A nanobody against an actinomycete single-stranded DNA-binding protein

The target is a single-stranded DNA-binding protein from Actinomycetes, a member of a class that coats and protects unpaired DNA. Its sequence, possibly one domain of the protein, is: MSNPFNNGTIVGNAAREPKIFEHANGGATVKLNVYARNTFKNKSTGKVESEIVELTGYVADAKNLGVFGCIGAGDRVAVSYSLKTDNYTDKDGNKHYPLVARIDTVQLIDSKKESEARAARRENSADNAAANDSEEVPF

The binder is a nanobody of 117 residues, which starts as: QVQLVESGGGLVQPGGSLRLSCAASRSLSDFFYVGWYRQAPGKERESVASHARYFSPVYADSVKGRFTISRDNAKNTVYLQMNSLKPEDTAVYYCTTAEDDDPRLSWGQGTQVTVSS

Co-folded model of the target and the binder:
Amino acid sequence: MSNPFNNGTIVGNAAREPKIFEHANGGATVKLNVYARNTFKNKSTGKVESEIVELTGYVADAKNLGVFGCIGAGDRVAVSYSLKTDNYTDKDGNKHYPLVARIDTVQLIDSKKESEARAARRENSADNAAANDSEEVPF
Amino acid sequence: QVQLVESGGGLVQPGGSLRLSCAASRSLSDFFYVGWYRQAPGKERESVASHARYFSPVYADSVKGRFTISRDNAKNTVYLQMNSLKPEDTAVYYCTTAEDDDPRLSWGQGTQVTVSS
């Protein structure tokens, strides 16, 4: 447990592979979006919908991504995070105080075999994009 | 697509200061990542300063404490304040950006900085 005063866990499915933004010090910022399922059904559709949650993290060595390098679209992940504030002033001079979920740890719940199988289905779906992709959440 | 136009380069004496500007053709709020790279003659391009949304800026060791990256959202402009300039800072400086979902960098044309007596 990294911080007993400020921690949370989200379990869900990665929207895509993590995006990696490299820095001058050899590290990288990692962006991971996770679909987290709601506890209620949408009455119009009869389906439990998901919220997309953006989490950001950091790796000290962009050439050694660890688990982040293994995550693909639809993979089941468990993320331990902390809430941070990232204050900024927008183009109109208005000040904002958004909460940001900072990744502390990530675990890939799916096996490598399951992740690879899902990646193969995603490629096939992209090749036949007219079929079925609009009916479901990406997992 | 974004167009990035750098300005503010020039000739400066050692110990001097310059502020580079990078005007973007789109709102800076569209970009998760902004950065500055440089390339000296005969050398590979190197990252000098970068800022990913929600994190503190990151600097190369060679410029830390002397250079500062910043933004002005109202002017749609990224800056690099360069203080205590040294001859080894002589290079073409490039502004870079990346969108939220695409880490591929967009690049400006570059602006020359020459630090010499």

The site consists of neighbouring strands and their adjoining loops. On the target it includes Lys19 to Asn25, Thr29, Lys31, Glu54, Thr56, Asp86, Tyr88, Val100 and Arg102, a mixture of aromatic, polar and charged surfaces. Numbering runs sequentially along each chain and follows no antibody scheme. All structures and outcomes here are computed predictions, untested by experiment. Every mutation is in the binder, and each trial builds on, and is compared with, the best design so far.

The first trial, Tyr54Ala/Val58Tyr, greatly reduces predicted binding. Both positions lie in CDR2. In the starting design, Tyr54 rests against the target's Thr56, Asp86 and Val100, with backbone hydrogen bonds to Asp86 and Arg102, while Val58 meets the target's His23 and Asn25. The variant cannot be placed reliably. Lost packing at 54 or crowding at 58 could be responsible.

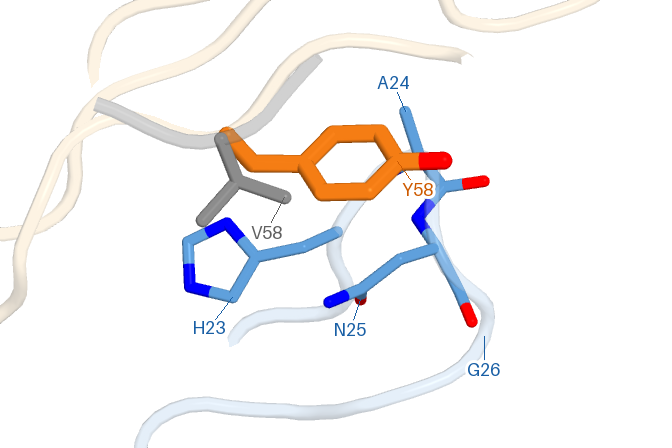
Val58Tyr, laid onto the earlier pose beside the target's His23, Ala24 and Asn25, with the old side chain gray, the new one orange and target residues blue. Here and below, any dashes link polar atoms that lie close in one sampled model; only those that persist from model to model count as bonds in the text.

Tyr54Gly/Tyr59Ile gives a far poorer predicted binder, with no dependable binding arrangement. Glycine removes the side chain at 54 and loosens the backbone, while isoleucine replaces a CDR2 tyrosine that only grazes the target's Ala24. Their effects cannot be separated.

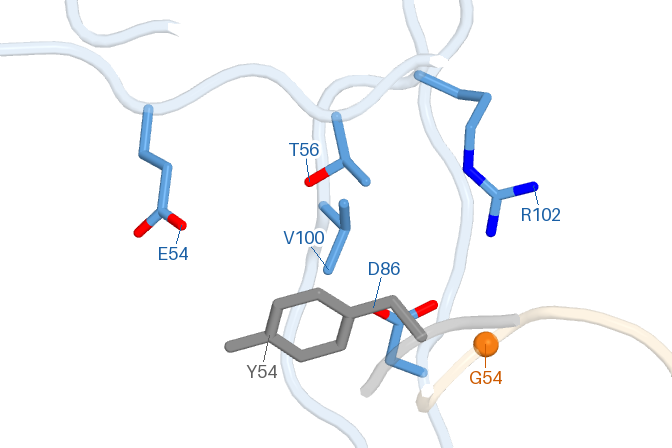
Tyr54Gly near the target's Thr56, Asp86, Val100 and Arg102.

Tyr54Trp/Asp100Gln is predicted to be severely damaging. Asp100, in CDR3, originally makes a backbone hydrogen bond with the target's Lys31, which glutamine could in principle keep. The bulky indole at 54 is therefore the likelier culprit, although the complex is too uncertain to show this. The starting design remains the best so far.

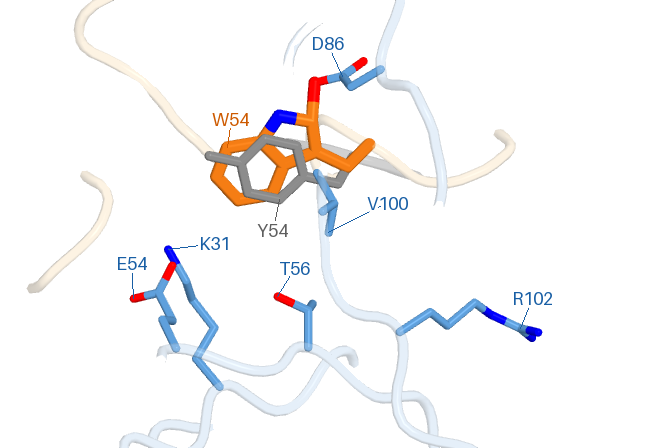
Tyr54Trp among the target's Thr56, Asp86, Val100 and Arg102.

With Tyr59Asn, predicted binding is improved, and the mutation is kept. The tyrosine brushes the target's Ala24, and asparagine lies just as lightly against Ala24 and Asn25. The clearer change is at the binder's Ser50, which gains packing on the target's His23 and a hydrogen bond to the backbone of Ala24. A smaller polar residue may let CDR2 settle more closely against this loop.

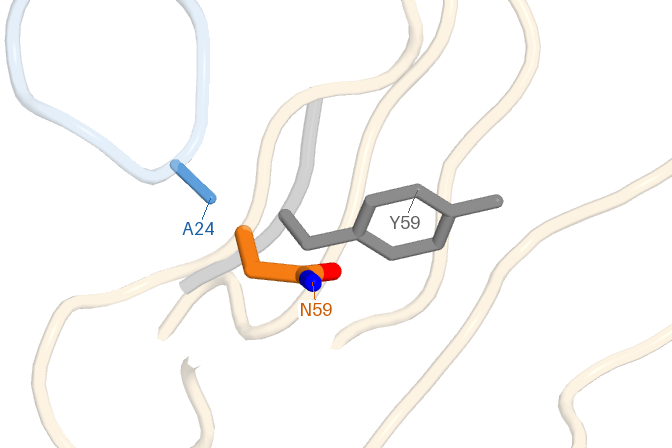
Tyr59Asn beside the target's Ala24.

Phe32Tyr/Tyr54Gln raises predicted affinity, and both mutations are carried forward. In CDR1, Phe32 lies against the target's Phe21, Thr29, Lys31 and Thr56. Tyrosine gives up Thr56 but keeps the others and adds a hydrogen bond to Thr29, as befits a ring bearing a hydroxyl. Gln54 still packs on the target's Asp86 and Val100, but loses Thr56 and the backbone bond to Arg102.

Elsewhere, the binder's Arg53 forms a salt bridge with the target's Asp86, and its Ser29 and Val58 reach the target's Tyr88 and Ala24, respectively. The binder's Tyr33 draws away from the target's Phe21 and His23, and its Ser50 loses a hydrogen bond to His23. Neither mutation can be credited alone, but position 54 evidently need not be aromatic.

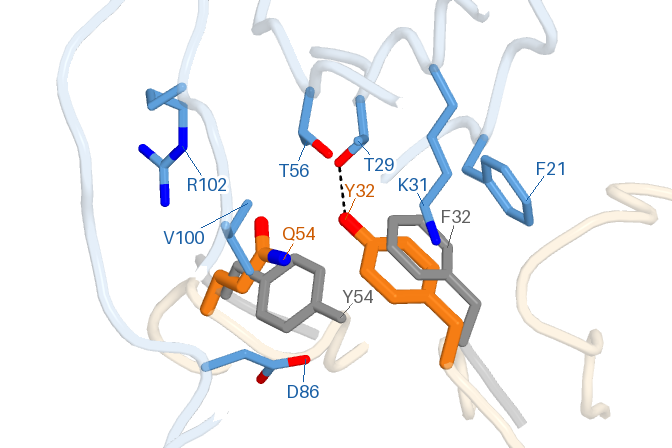
Phe32Tyr/Tyr54Gln with the target's Phe21, Thr29, Lys31, Asp86 and Val100.

For Asn59Tyr/Glu99Leu, predicted affinity is much lower, and no convincing complex emerges. Asn59 only skims the target's Ala24 and Asn25, and Glu99 in CDR3 hardly meets its Phe21, so direct contacts do not explain the loss. Tyrosine at 59 does allow a complex in the starting design, which casts some suspicion on leucine at 99.

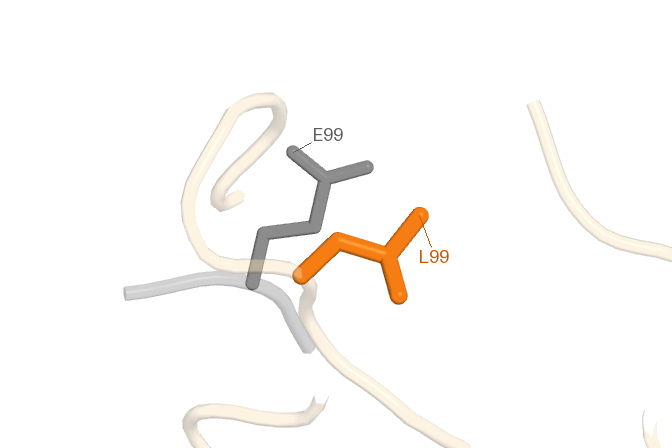
Glu99Leu, laid onto the earlier pose, with no target residue near enough to be drawn.

Asn59Glu/Asp100Trp sharply reduces predicted binding and leaves the binder's placement unresolved. By now Asp100 makes both a backbone hydrogen bond and a salt bridge with the target's Lys31. Tryptophan brings bulk and removes that charge, while glutamate adds a charge near the target's Ala24 and Asn25. Either could be at fault.

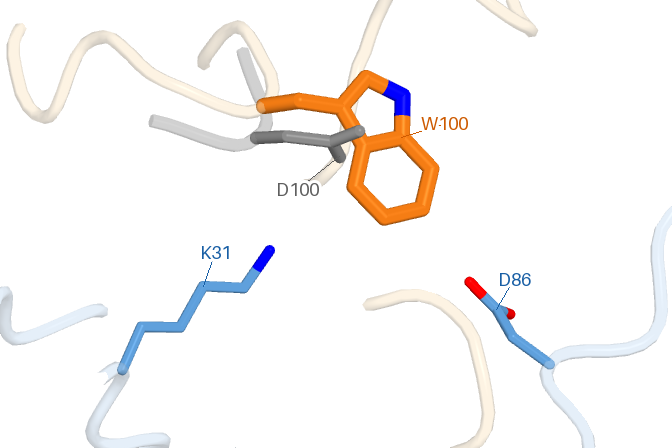
Asp100Trp, laid onto the earlier pose near the target's Lys31 and Asp86.

Tyr32Ala yields a much poorer predicted binder, for which no reliable complex is found. A methyl group can neither span the target's Phe21, Thr29 and Lys31 nor hydrogen-bond to Thr29. Because this is a single mutation, it points to the ring at 32 as an anchor of the interface.

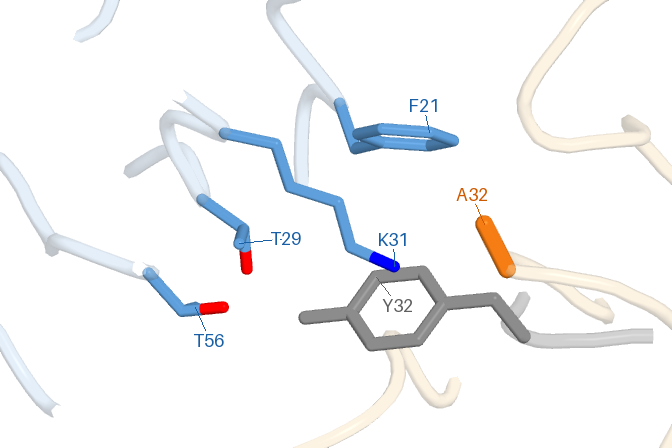
Tyr32Ala, laid onto the earlier pose against the target's Phe21, Thr29, Lys31 and Thr56.

Val58Ala is predicted to be advantageous and joins the best design so far. Valine touches the target's Ala24 and Asn25, and alanine only Asn25. Since a contact is lost, the benefit may come from an easier fit against the loop. That would agree with the poor showing of the pair containing tyrosine at 58.

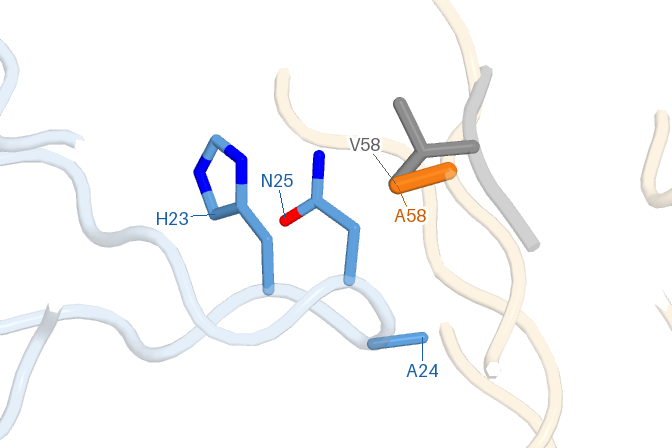
Val58Ala beside the target's His23, Ala24 and Asn25.

Asp100Gln leaves predicted binding essentially unchanged and is not adopted here. The backbone hydrogen bond to the target's Lys31 survives, the salt bridge goes, and the binder's Asp101 comes near the like-charged Glu54 of the target. The salt bridge appears dispensable, perhaps because exposed ion pairs compete with water. This also strengthens the case against tryptophan at 54 in the earlier pair.

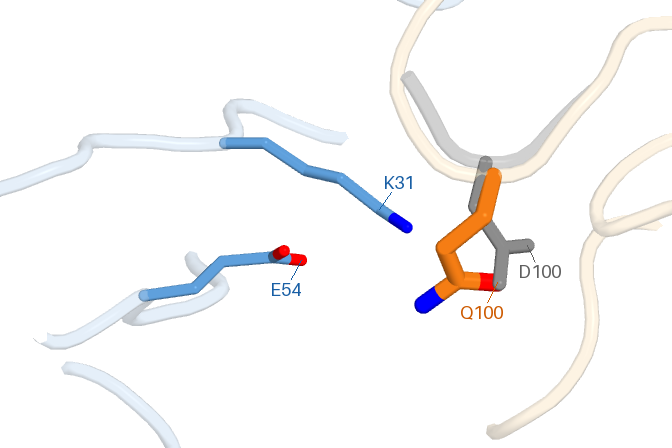
Asp100Gln near the target's Lys31 and Glu54.

With Phe55Leu, predicted affinity is lower, so phenylalanine stays. This CDR2 ring contacts the target's His23, Thr29, Thr56, Tyr58 and Arg102, of which leucine keeps only His23 and Tyr58. The binder's Ala52 also loses the target's His23, although its Gln54 gains a hydrogen bond to the target's Asp86. Hydrophobicity alone seems insufficient where a broad, flat ring can bridge strands.

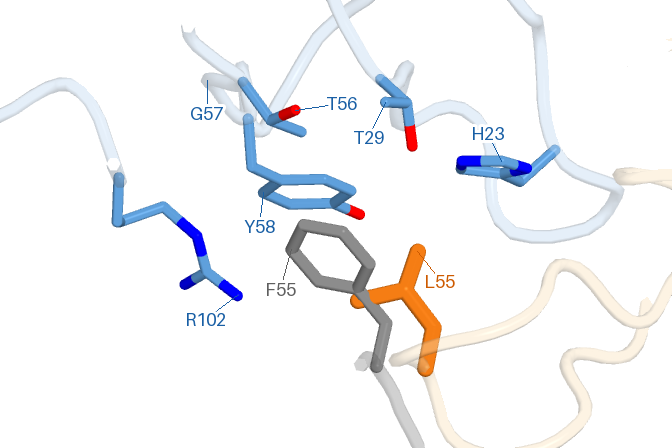
Phe55Leu among the target's His23, Thr29, Thr56, Tyr58 and Arg102.

Tyr32His is predicted to be tolerated, with no clear gain, and tyrosine is retained. Histidine preserves the packing on the target's Phe21, Thr29 and Lys31 and the hydrogen bond to Thr29, while the binder's Gln54 gains hydrogen bonds to the target's Arg102. Phenylalanine, tyrosine and histidine all support a complex, which suggests that the ring matters more than its exact identity.

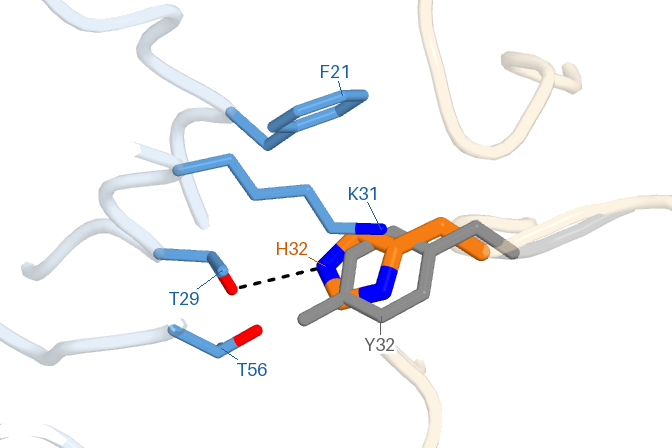
Tyr32His against the target's Phe21, Thr29 and Lys31.

Predicted binding is about the same with Asp100Ser, which is set aside. Serine loses both the salt bridge and the backbone hydrogen bond to the target's Lys31, and has only glancing contact with its Phe21, Lys31 and Glu54. Neither of the aspartate's bonds therefore looks essential.

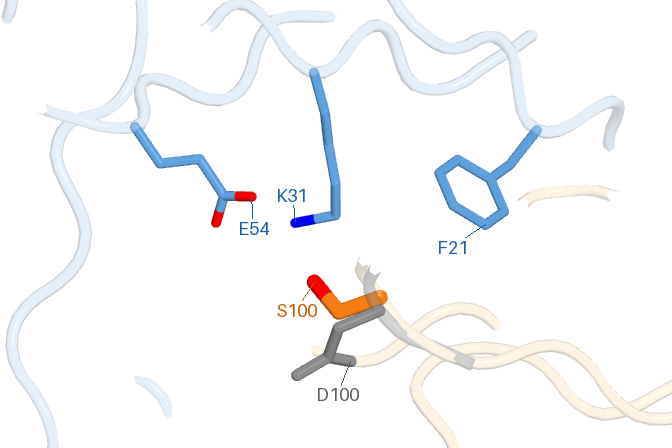
Asp100Ser near the target's Phe21, Lys31 and Glu54.

Tyr33Met/Asp100Gln makes a better predicted binder, and both mutations are kept. In CDR1, Tyr33 scarcely reaches the target's Phe21 and Glu22, whereas methionine packs against both. Gln100 behaves as before, keeping the backbone bond to the target's Lys31 without the salt bridge, and the binder's Asp101 again approaches the target's Glu54. The binder's Pro103 gains contact with the target's Ile20. Since Asp100Gln alone is neutral on the same background, the gain probably comes from methionine, whose flexible chain may fit where a rigid ring does not.

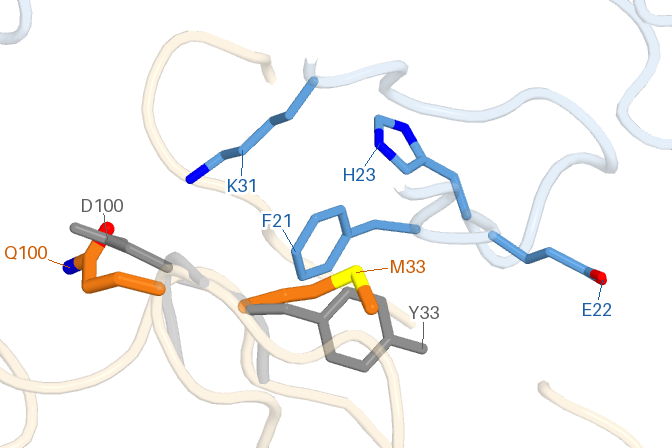
Tyr33Met/Asp100Gln with the target's Phe21, Glu22, His23 and Lys31.

Ser29Asn/Asp102Glu has no appreciable effect on predicted affinity and is not retained. In CDR1, asparagine rests on the target's Tyr88 as serine does. In CDR3, glutamate, like aspartate, only grazes the target's Phe21. These conservative changes preserve both chemistry and contacts.

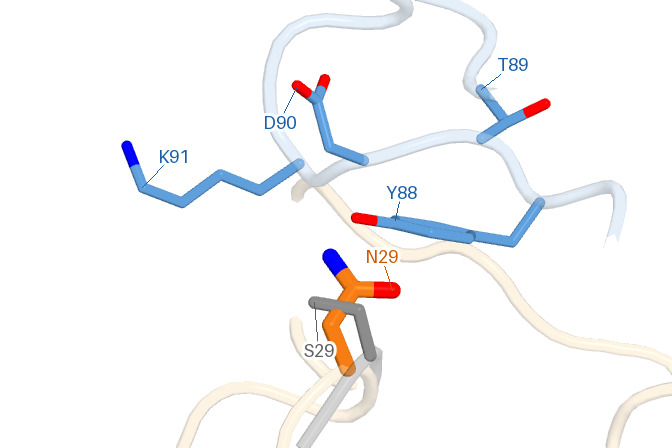
Ser29Asn near the target's Tyr88, Thr89, Asp90 and Lys91.

The best design overall carries Phe32Tyr/Tyr33Met/Tyr54Gln/Val58Ala/Tyr59Asn/Asp100Gln. Its predicted binding is far better than that of the start, and its interface is modelled with confidence. Its sequence is: QVQLVESGGGLVQPGGSLRLSCAASRSLSDFYMVGWYRQAPGKERESVASHARQFSPANADSVKGRFTISRDNAKNTVYLQMNSLKPEDTAVYYCTTAEQDDPRLSWGQGTQVTVSS

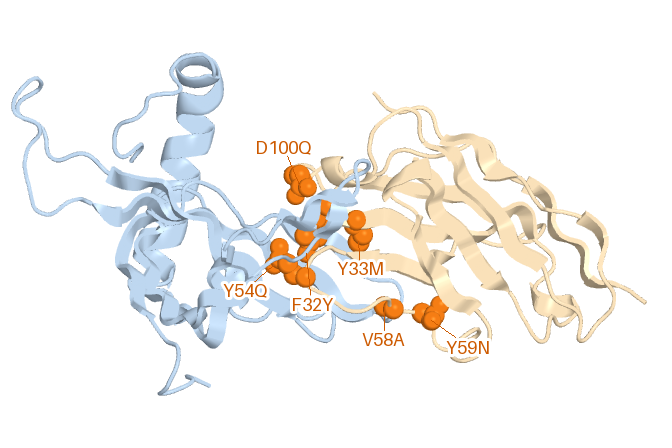
The final complex, with the target pale blue, the binder pale orange and side chains that differ from the start as orange spheres.

The predictions favor a binder anchored by two rings. Position 32 needs an aromatic side chain, with tyrosine and histidine serving equally, to cover the target's Phe21, Thr29 and Lys31. Position 55 prefers phenylalanine, spanning the target's His23, Thr29, Thr56, Tyr58 and Arg102. Methionine at 33 adds packing around the target's Phe21, which the binder's Ala98 and Pro103 also touch. Beside the target's Ala24 and Asn25, alanine is favored at 58 and asparagine at 59. Glutamine suits 54, next to a salt bridge between the binder's Arg53 and the target's Asp86, while position 100 accepts aspartate, glutamine or serine.

The clearest changes to avoid are alanine at 32 and leucine at 55. Alanine, glycine or tryptophan at 54, tyrosine at 58, isoleucine or glutamate at 59, leucine at 99 and tryptophan at 100 also call for caution, although each is predicted to be damaging only as part of a pair.